User: The target is adenine phosphoribosyltransferase from the Terrabacteria group.

Target sequence: MSSPVRVLDELDAELRAASGLVREVPDFPEPGVLFRDISPMLADGRALAAVVAALGRGHDFDVVAGVEARGFLLGAAVAQAHGTGVVGLRKPGKLPEVAHRVDYRLEYGSASLELPAGTLRAGQRVLVVDDVLATGGTLNAACELVRSAGSEVAAATVVLELTALGGRNKVPDVALHALLTA

Starting binder: SAEEEARIRARAERVLAKLRKRHRERYGGTEEDDHLVRGEGLAVVNDILTLKVISTDDDGDEDYDFYFIPMNQ

This is the structural model for those sequences.
């Protein structure tokens, strides 16, 4: 009875085929609960190619920023496909030298993202990539982190948007694109 | 309504309790470690509860998962 996974660009046949590989696990962790997992879609080479192409389509950027940890693989793939570099935005305590840090609130606590020193330069156009947009706190923090380096957010792109959680409203002043919704 | 909101939160708490039990079994923890599994986002649209859960593994790494729960049995 959950909302179906939907492809926002209905004319992208390869992306539509890829969306059929999103795994649904009924009755997990208990009866009546649905878990969804995009990992099988990303494990398929043709589906991954379609996802990567769609994440970068229509954006001009100098570098990709992938959000830890699940955005690292997608960010690297988009960067490689577009001939740019990639920067990993890290959870705290992982980096030996941090250029910038953004703290943000969750419903139950707080979180942080950090930018490695010596990676982004002022004036660069950055494509921010993550796998899922949920409440928006993480993605907004990633965009703030890019701006703190003097860089521009060219766009923020994600594979799956969970529209019920309203995260799009937490990421103002950004061209924000999702490939799939649920 | 307060009654409806309480029912929604109770359903989310049952899911969290199950996830906490699985976390304790996976990492050899106790109920004192249940704070390592917590709900972040919770919303109901079209009688579907969407729940975002953050969990912390034994290396201290956080991840998150999403659950979709029909509220109309």

All structures and binding outcomes here are computed predictions, not measurements.

What do the binder edits Tyr67→Leu and Phe68→Tyr do?

Model: Together they are predicted to impair binding severely. In the starting binder's third strand, Tyr67 lies against target Phe28, Pro29, Val33 and Phe35. Binder Phe68 touches target Ser2, Leu34, Arg36 and Leu162, and its backbone hydrogen bonds to that of Leu34. The variant has no reliable bound structure, so the contacts cannot say which edit is responsible. The starting design remains the baseline.

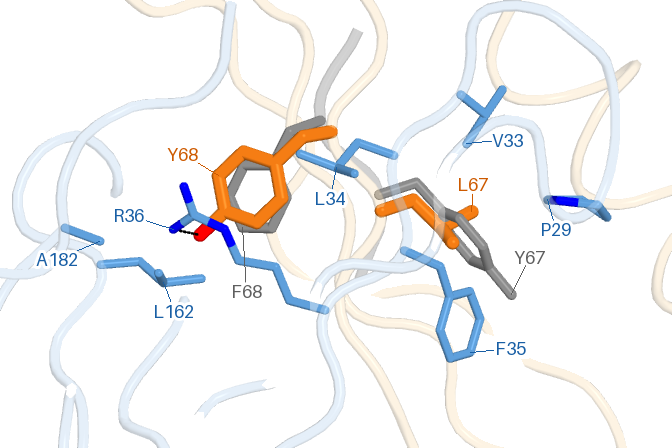
Tyr67→Leu and Phe68→Tyr near target Val33, Leu34, Phe35 and Leu162, with old side chains gray, new ones orange and target residues blue. Throughout, dashed lines are the polar contacts of just the one model drawn; a bond that most other predictions lack is treated as absent in the text.

User: What about Val45→Ile with Tyr67→Gln?

Model: Predicted affinity decreases sharply, and the baseline stays. Binder Val45, in the first strand, originally touches target Ala164, but the variant cannot be placed with confidence. Polar glutamine may be a poor partner for the nonpolar target patch around Val33 and Phe35, though the bulkier isoleucine could also contribute.

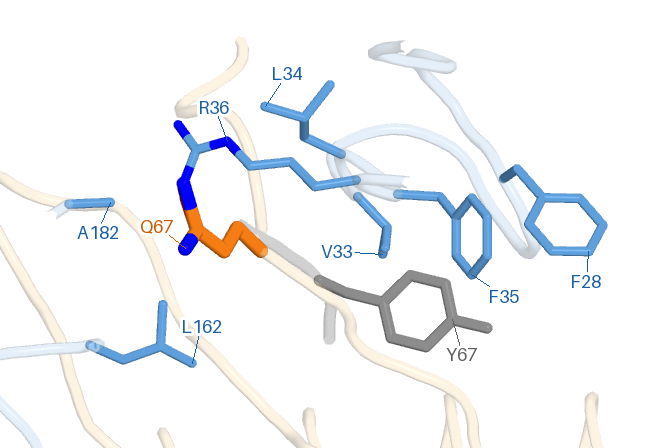
Tyr67→Gln with target Phe28, Val33 and Phe35.

User: How does Pro70→Asn fare?

Model: It is predicted to improve binding greatly and becomes the baseline. Pro70, in the binder's third strand, only grazes target Met1 and Gly32. Asn70 rests against Gly32 and forms a backbone-to-backbone hydrogen bond with it, and binder Gln73 bonds to that glycine's backbone too. Proline has no amide hydrogen to donate and restricts backbone shape, so replacing it probably lets the strand pair further along the target.

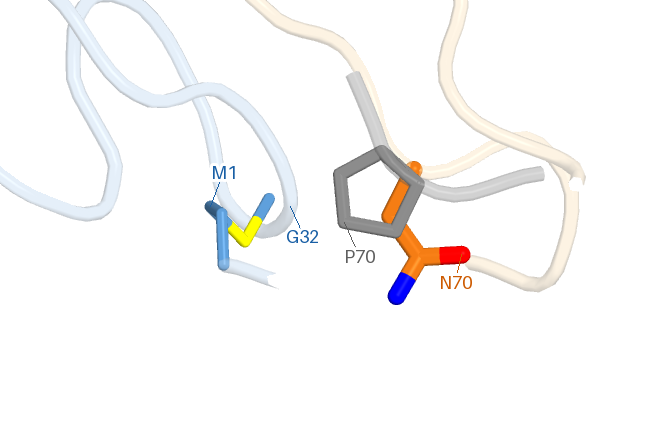
Pro70→Asn beside target Met1 and Gly32.

User: And Glu62→Gly with Phe68→Ser?

Model: This variant is far inferior by the score and is dropped. In the baseline, binder Glu62 makes a backbone hydrogen bond with target Lys91, while binder Phe68 nestles among target Leu34, Arg36, Leu162 and Ala182. No dependable pose emerges after the edits. Serine would leave the ring's space empty and glycine could loosen the third strand, so either may be to blame.

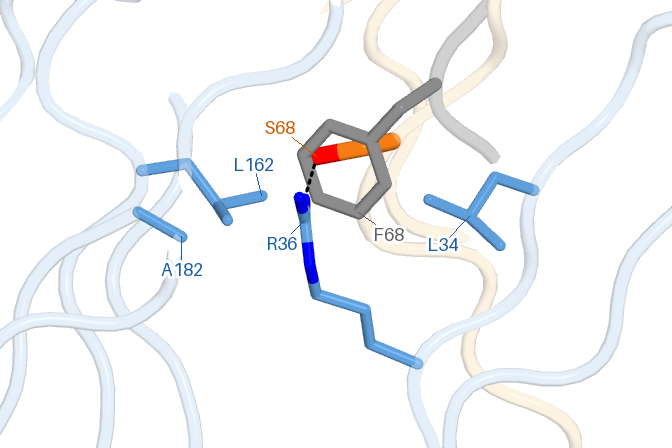
Phe68→Ser among target Leu34, Arg36, Leu162 and Ala182.

User: What happens with Arg11→Leu and Phe66→Ile?

Model: The pair is expected to hurt badly, so the baseline holds. Position 11, in the binder's first helix, trades a salt bridge with target Glu30 for a glancing contact. Binder Ile66 still meets target Val132 and Leu162 and adds a backbone bond with target Arg36, but binder Asn70 loses its hold on target Gly32. The missing charge pair and disturbed strand end are both plausible causes.

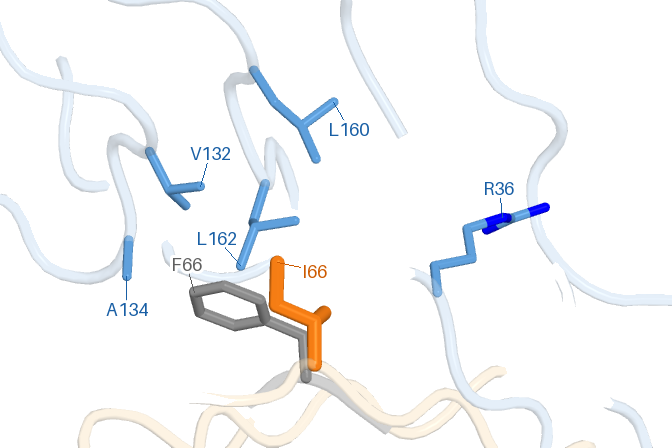
Phe66→Ile with target Arg36, Val132 and Leu162.

User: How do Arg9→Glu and Thr50→Val compare with the baseline?

Model: Predicted affinity decreases, and neither is kept. Arg9, in the binder's first helix, forms a salt bridge with target Glu107 and a hydrogen bond with target Tyr108. Glutamate makes no lasting contact, perhaps because Glu107 repels it. In the second strand, binder position 50 shifts from target Leu162 and Leu165 to Ala164 and Leu165, and its share of the decline is unclear.

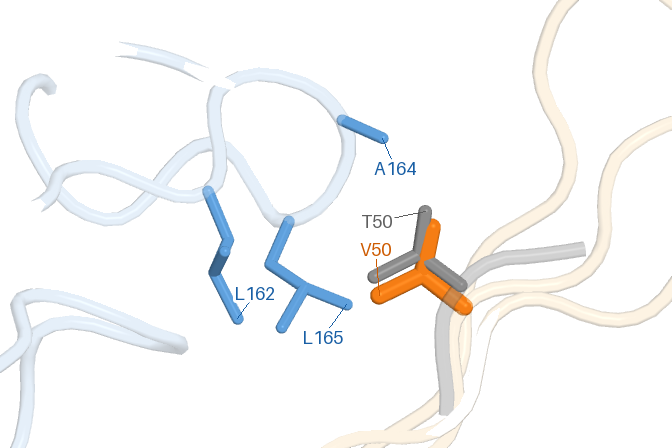
Thr50→Val near target Leu162, Ala164 and Leu165.

User: What does Ile69→Trp do?

Model: It is predicted to impair binding severely and is set aside. Ile69, in the binder's third strand, leans on target Val33, whereas the tryptophan variant has no trustworthy placement. The large double ring probably does not fit where the binder and target strands run close together.

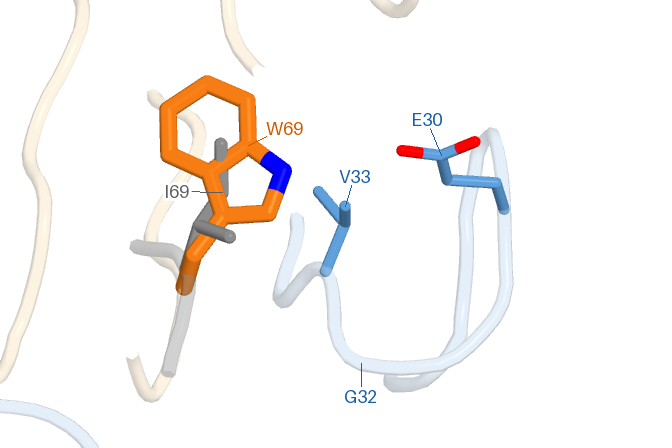
Ile69→Trp beside target Glu30, Gly32 and Val33.

User: And Tyr67→Ile?

Model: That is far inferior by the score, leaving the baseline unchanged. Isoleucine retains target Val33 and Phe35 but no longer reaches Phe28 or Pro29. Along the same strand, binder Asp61 and Asp63 lose their salt bridges with target Lys94 and Arg70, respectively. Isoleucine branches right next to the backbone, and that shape may alter how the strand sits on the target.

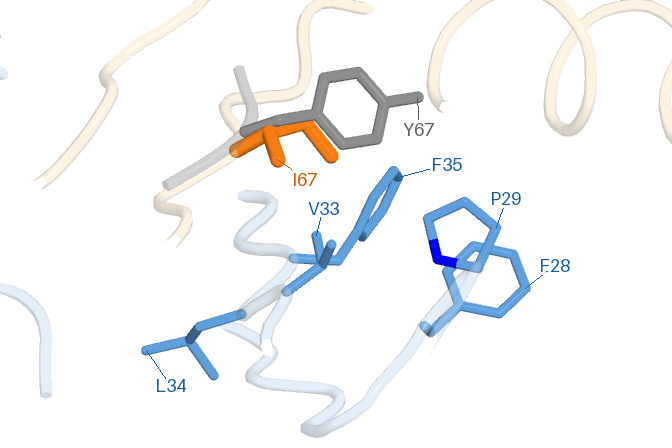
Tyr67→Ile with target Phe28, Pro29, Val33 and Phe35.

User: What about Lys18→Pro with Tyr67→Leu?

Model: This pair is expected to help, and both edits enter the baseline. In the first helix, binder Pro18 keeps lysine's contact with target Pro29 but gives up its salt bridge with target Glu30. Binder Leu67 touches only target Val33 and Phe35, while binder Leu19 picks up target Phe28 and binder Phe66 gains a backbone bond with target Arg36.

Leucine has the same partners as isoleucine here, so its branch point farther from the backbone may fit better, or Pro18 may compensate. Neither edit can be credited alone.

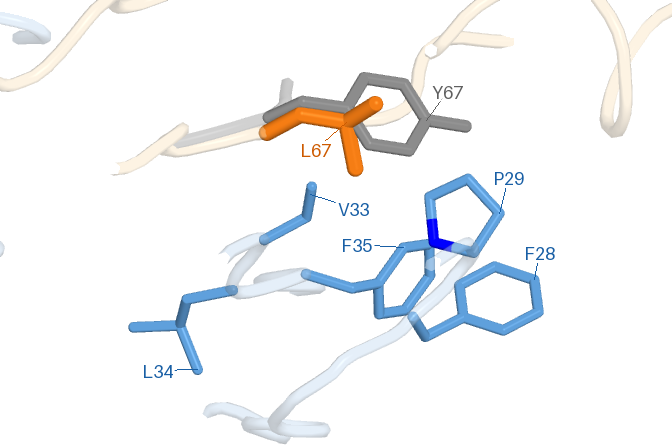
Tyr67→Leu with target Phe28, Pro29, Val33 and Phe35.

User: How do Gly41→Leu and Lys52→Glu fare?

Model: Predicted affinity is essentially unchanged, so the baseline stays. Binder position 41, in the first strand, exchanges a backbone hydrogen bond with target Glu107 for contact with target Tyr108. Binder Lys52, in the second strand, only brushes target Ala134, and glutamate finds no steady partner. Gains and losses may cancel, with position 52 contributing little either way.

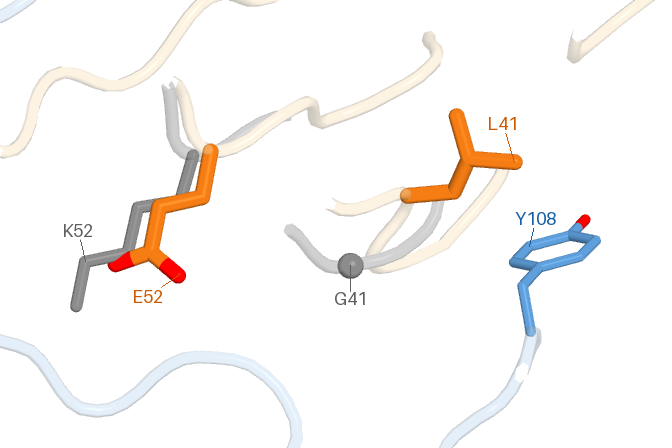
Gly41→Leu and Lys52→Glu with target Tyr108, the old binder superimposed on the new pose.

User: What follows from Arg9→Lys and Glu62→Asp?

Model: They are predicted to impair binding and are not carried forward. Both preserve charge, and binder Asp62 maintains glutamate's salt bridge with target Lys91. Binder Lys9, however, loses arginine's hydrogen bond to target Tyr108 and has no stable replacement. Reach and geometry may matter beyond charge at either position.

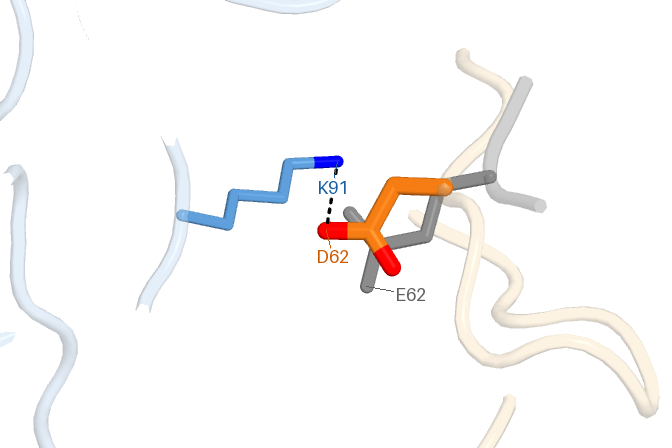
Glu62→Asp beside target Lys91.

User: And Gly41→Lys with Leu67→Val?

Model: The variant is inferior by the score, and the baseline stands. Binder Lys41 lies against target Tyr108, losing glycine's backbone bond with target Glu107. Binder Val67 still touches target Val33 and Phe35. Valine is shorter than leucine and branches early like isoleucine, so it may fill this patch less well, although the lysine could also be costly.

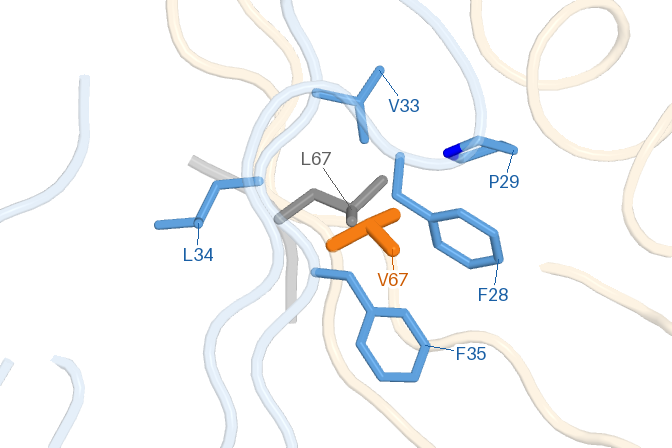
Leu67→Val near target Val33 and Phe35.

User: What do Leu19→His and Ile48→Ala do?

Model: Predicted affinity decreases steeply, so both are discarded. Binder Leu19 covers target Phe28 and Pro29 from the first helix, and binder Ile48 meets target Met1 and Ser2 from the second strand. The variant yields no convincing complex. Histidine is more polar and alanine much smaller, so each could weaken a nonpolar contact.

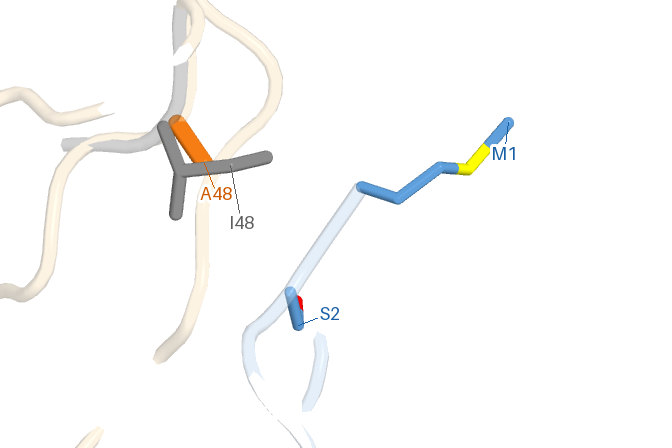
Ile48→Ala near target Met1 and Ser2, the variant superimposed on the earlier design's pose.

User: How about Asp65→Tyr with Ile69→Val?

Model: These edits are predicted to improve binding and form the new baseline. Both third-strand positions keep their partners, with binder Tyr65 against target Phe35 and binder Val69 against target Val33. Elsewhere, binder Leu42 gains target Thr135 and Leu165, while binder Arg9 loses its bond to target Tyr108. An aromatic ring plausibly suits Phe35 better than a charged carboxylate, but its effect cannot be separated from valine's.

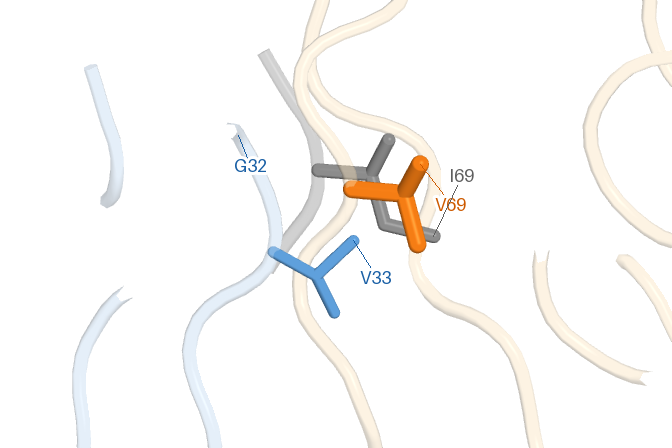
Ile69→Val beside target Gly32 and Val33.

User: What happens with Ala43→Arg and Asn70→Ser?

Model: They are expected to hurt, and the baseline is retained. Ala43, in the binder's first strand, scarcely reaches target Ala164 and Leu165, whereas arginine rests on Leu165. Binder Ser70 preserves the backbone bond with target Gly32, but binder Arg14 loses a salt bridge with target Glu30. A long, charged side chain may sit poorly on the nonpolar Leu165 surface, though serine is not cleared.

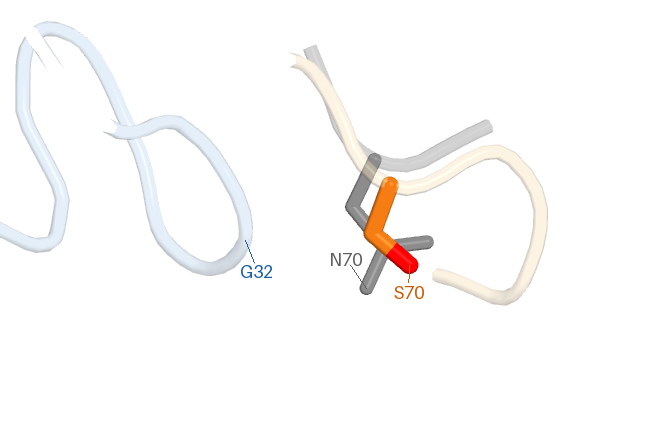
Asn70→Ser beside target Gly32.

User: And Pro18→Lys with Phe68→Tyr?

Model: This variant is far inferior by the score and is not adopted. In the baseline, binder Pro18 touches target Pro29, and binder Phe68 touches target Leu34, Arg36 and Leu162. After the edits, the binder's placement is uncertain. Lys18 is present in earlier, well-placed designs, whereas both Tyr68 variants lack a reliable pose. That suggests the added hydroxyl fits poorly, though no variant tests it alone.

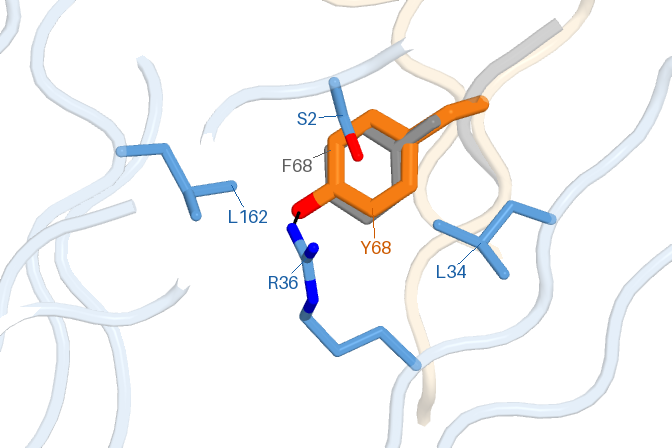
Phe68→Tyr among target Ser2, Leu34, Arg36 and Leu162.

User: What does Ala43→Ile do?

Model: Predicted affinity decreases greatly, so alanine stays. Isoleucine turns a marginal contact with target Leu165 into a full one, but binder Leu42 loses target Thr135 and Leu165, and binder Glu40 loses target Tyr108. Extra bulk here probably displaces the neighbouring residues, which would also fit the arginine variant.

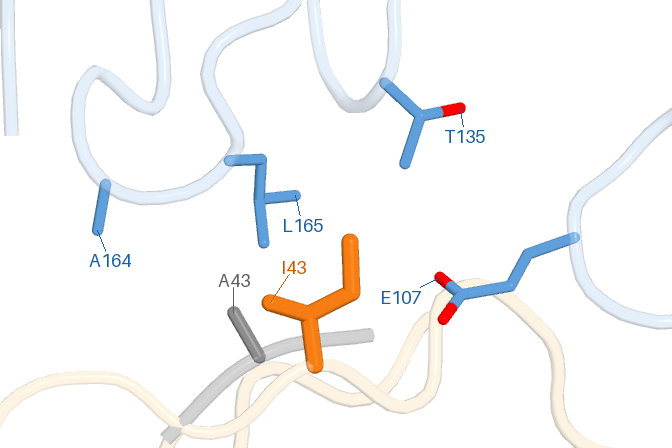
Ala43→Ile with target Thr135, Ala164 and Leu165.

User: Which design is best overall, and what does this target want from a binder?

Model: The best carries Lys18→Pro, Asp65→Tyr, Tyr67→Leu, Ile69→Val and Pro70→Asn. It is far superior to the start by the score, and its interface is predicted with confidence.

Final binder: SAEEEARIRARAERVLAPLRKRHRERYGGTEEDDHLVRGEGLAVVNDILTLKVISTDDDGDEDYYFLFVNMNQ

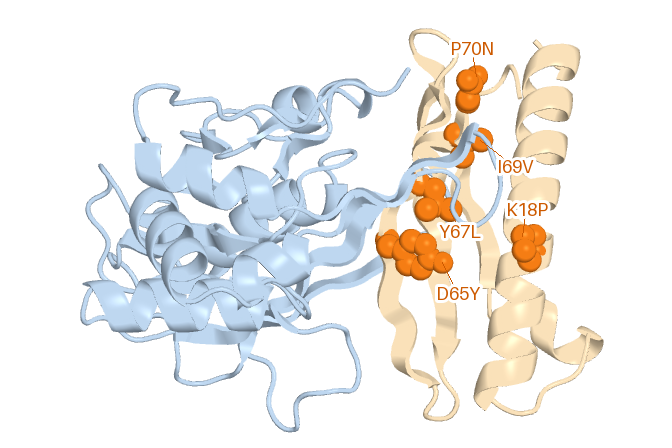
The whole final complex, with the target pale blue, the binder pale orange and side chains that differ from the start as orange spheres.

The predictions favor a binder whose third strand pairs with the target backbone, joining binder positions 68 and 70 to target Leu34 and Gly32. Replacing proline with asparagine at 70 is the clearest single gain. Along that strand, they favor phenylalanine at 68 against target Leu34, Arg36 and Leu162, and a compact nonpolar residue at 69 against target Val33. Combined edits also support binder Tyr65 and Leu67 over target Phe35, and binder Phe66 against target Val132 and Leu162.

Around this strand, the favored design covers target Phe28 and Pro29 with nonpolar helix residues, including binder Leu19, and sets binder Ile48 against target Met1 and Ser2. Binder Arg11 and Arg14 pair with target Glu30, and binder Asp63 with target Arg70. A small residue at binder position 43 appears to leave room for its neighbour Leu42 to reach target Thr135 and Leu165.

On the binder, the predictions argue against proline at 70, tryptophan at 69 and isoleucine at 43 or 67. Less certainly, because the evidence comes from paired edits, they disfavor serine or tyrosine at 68, glutamine or valine at 67, and arginine at 43.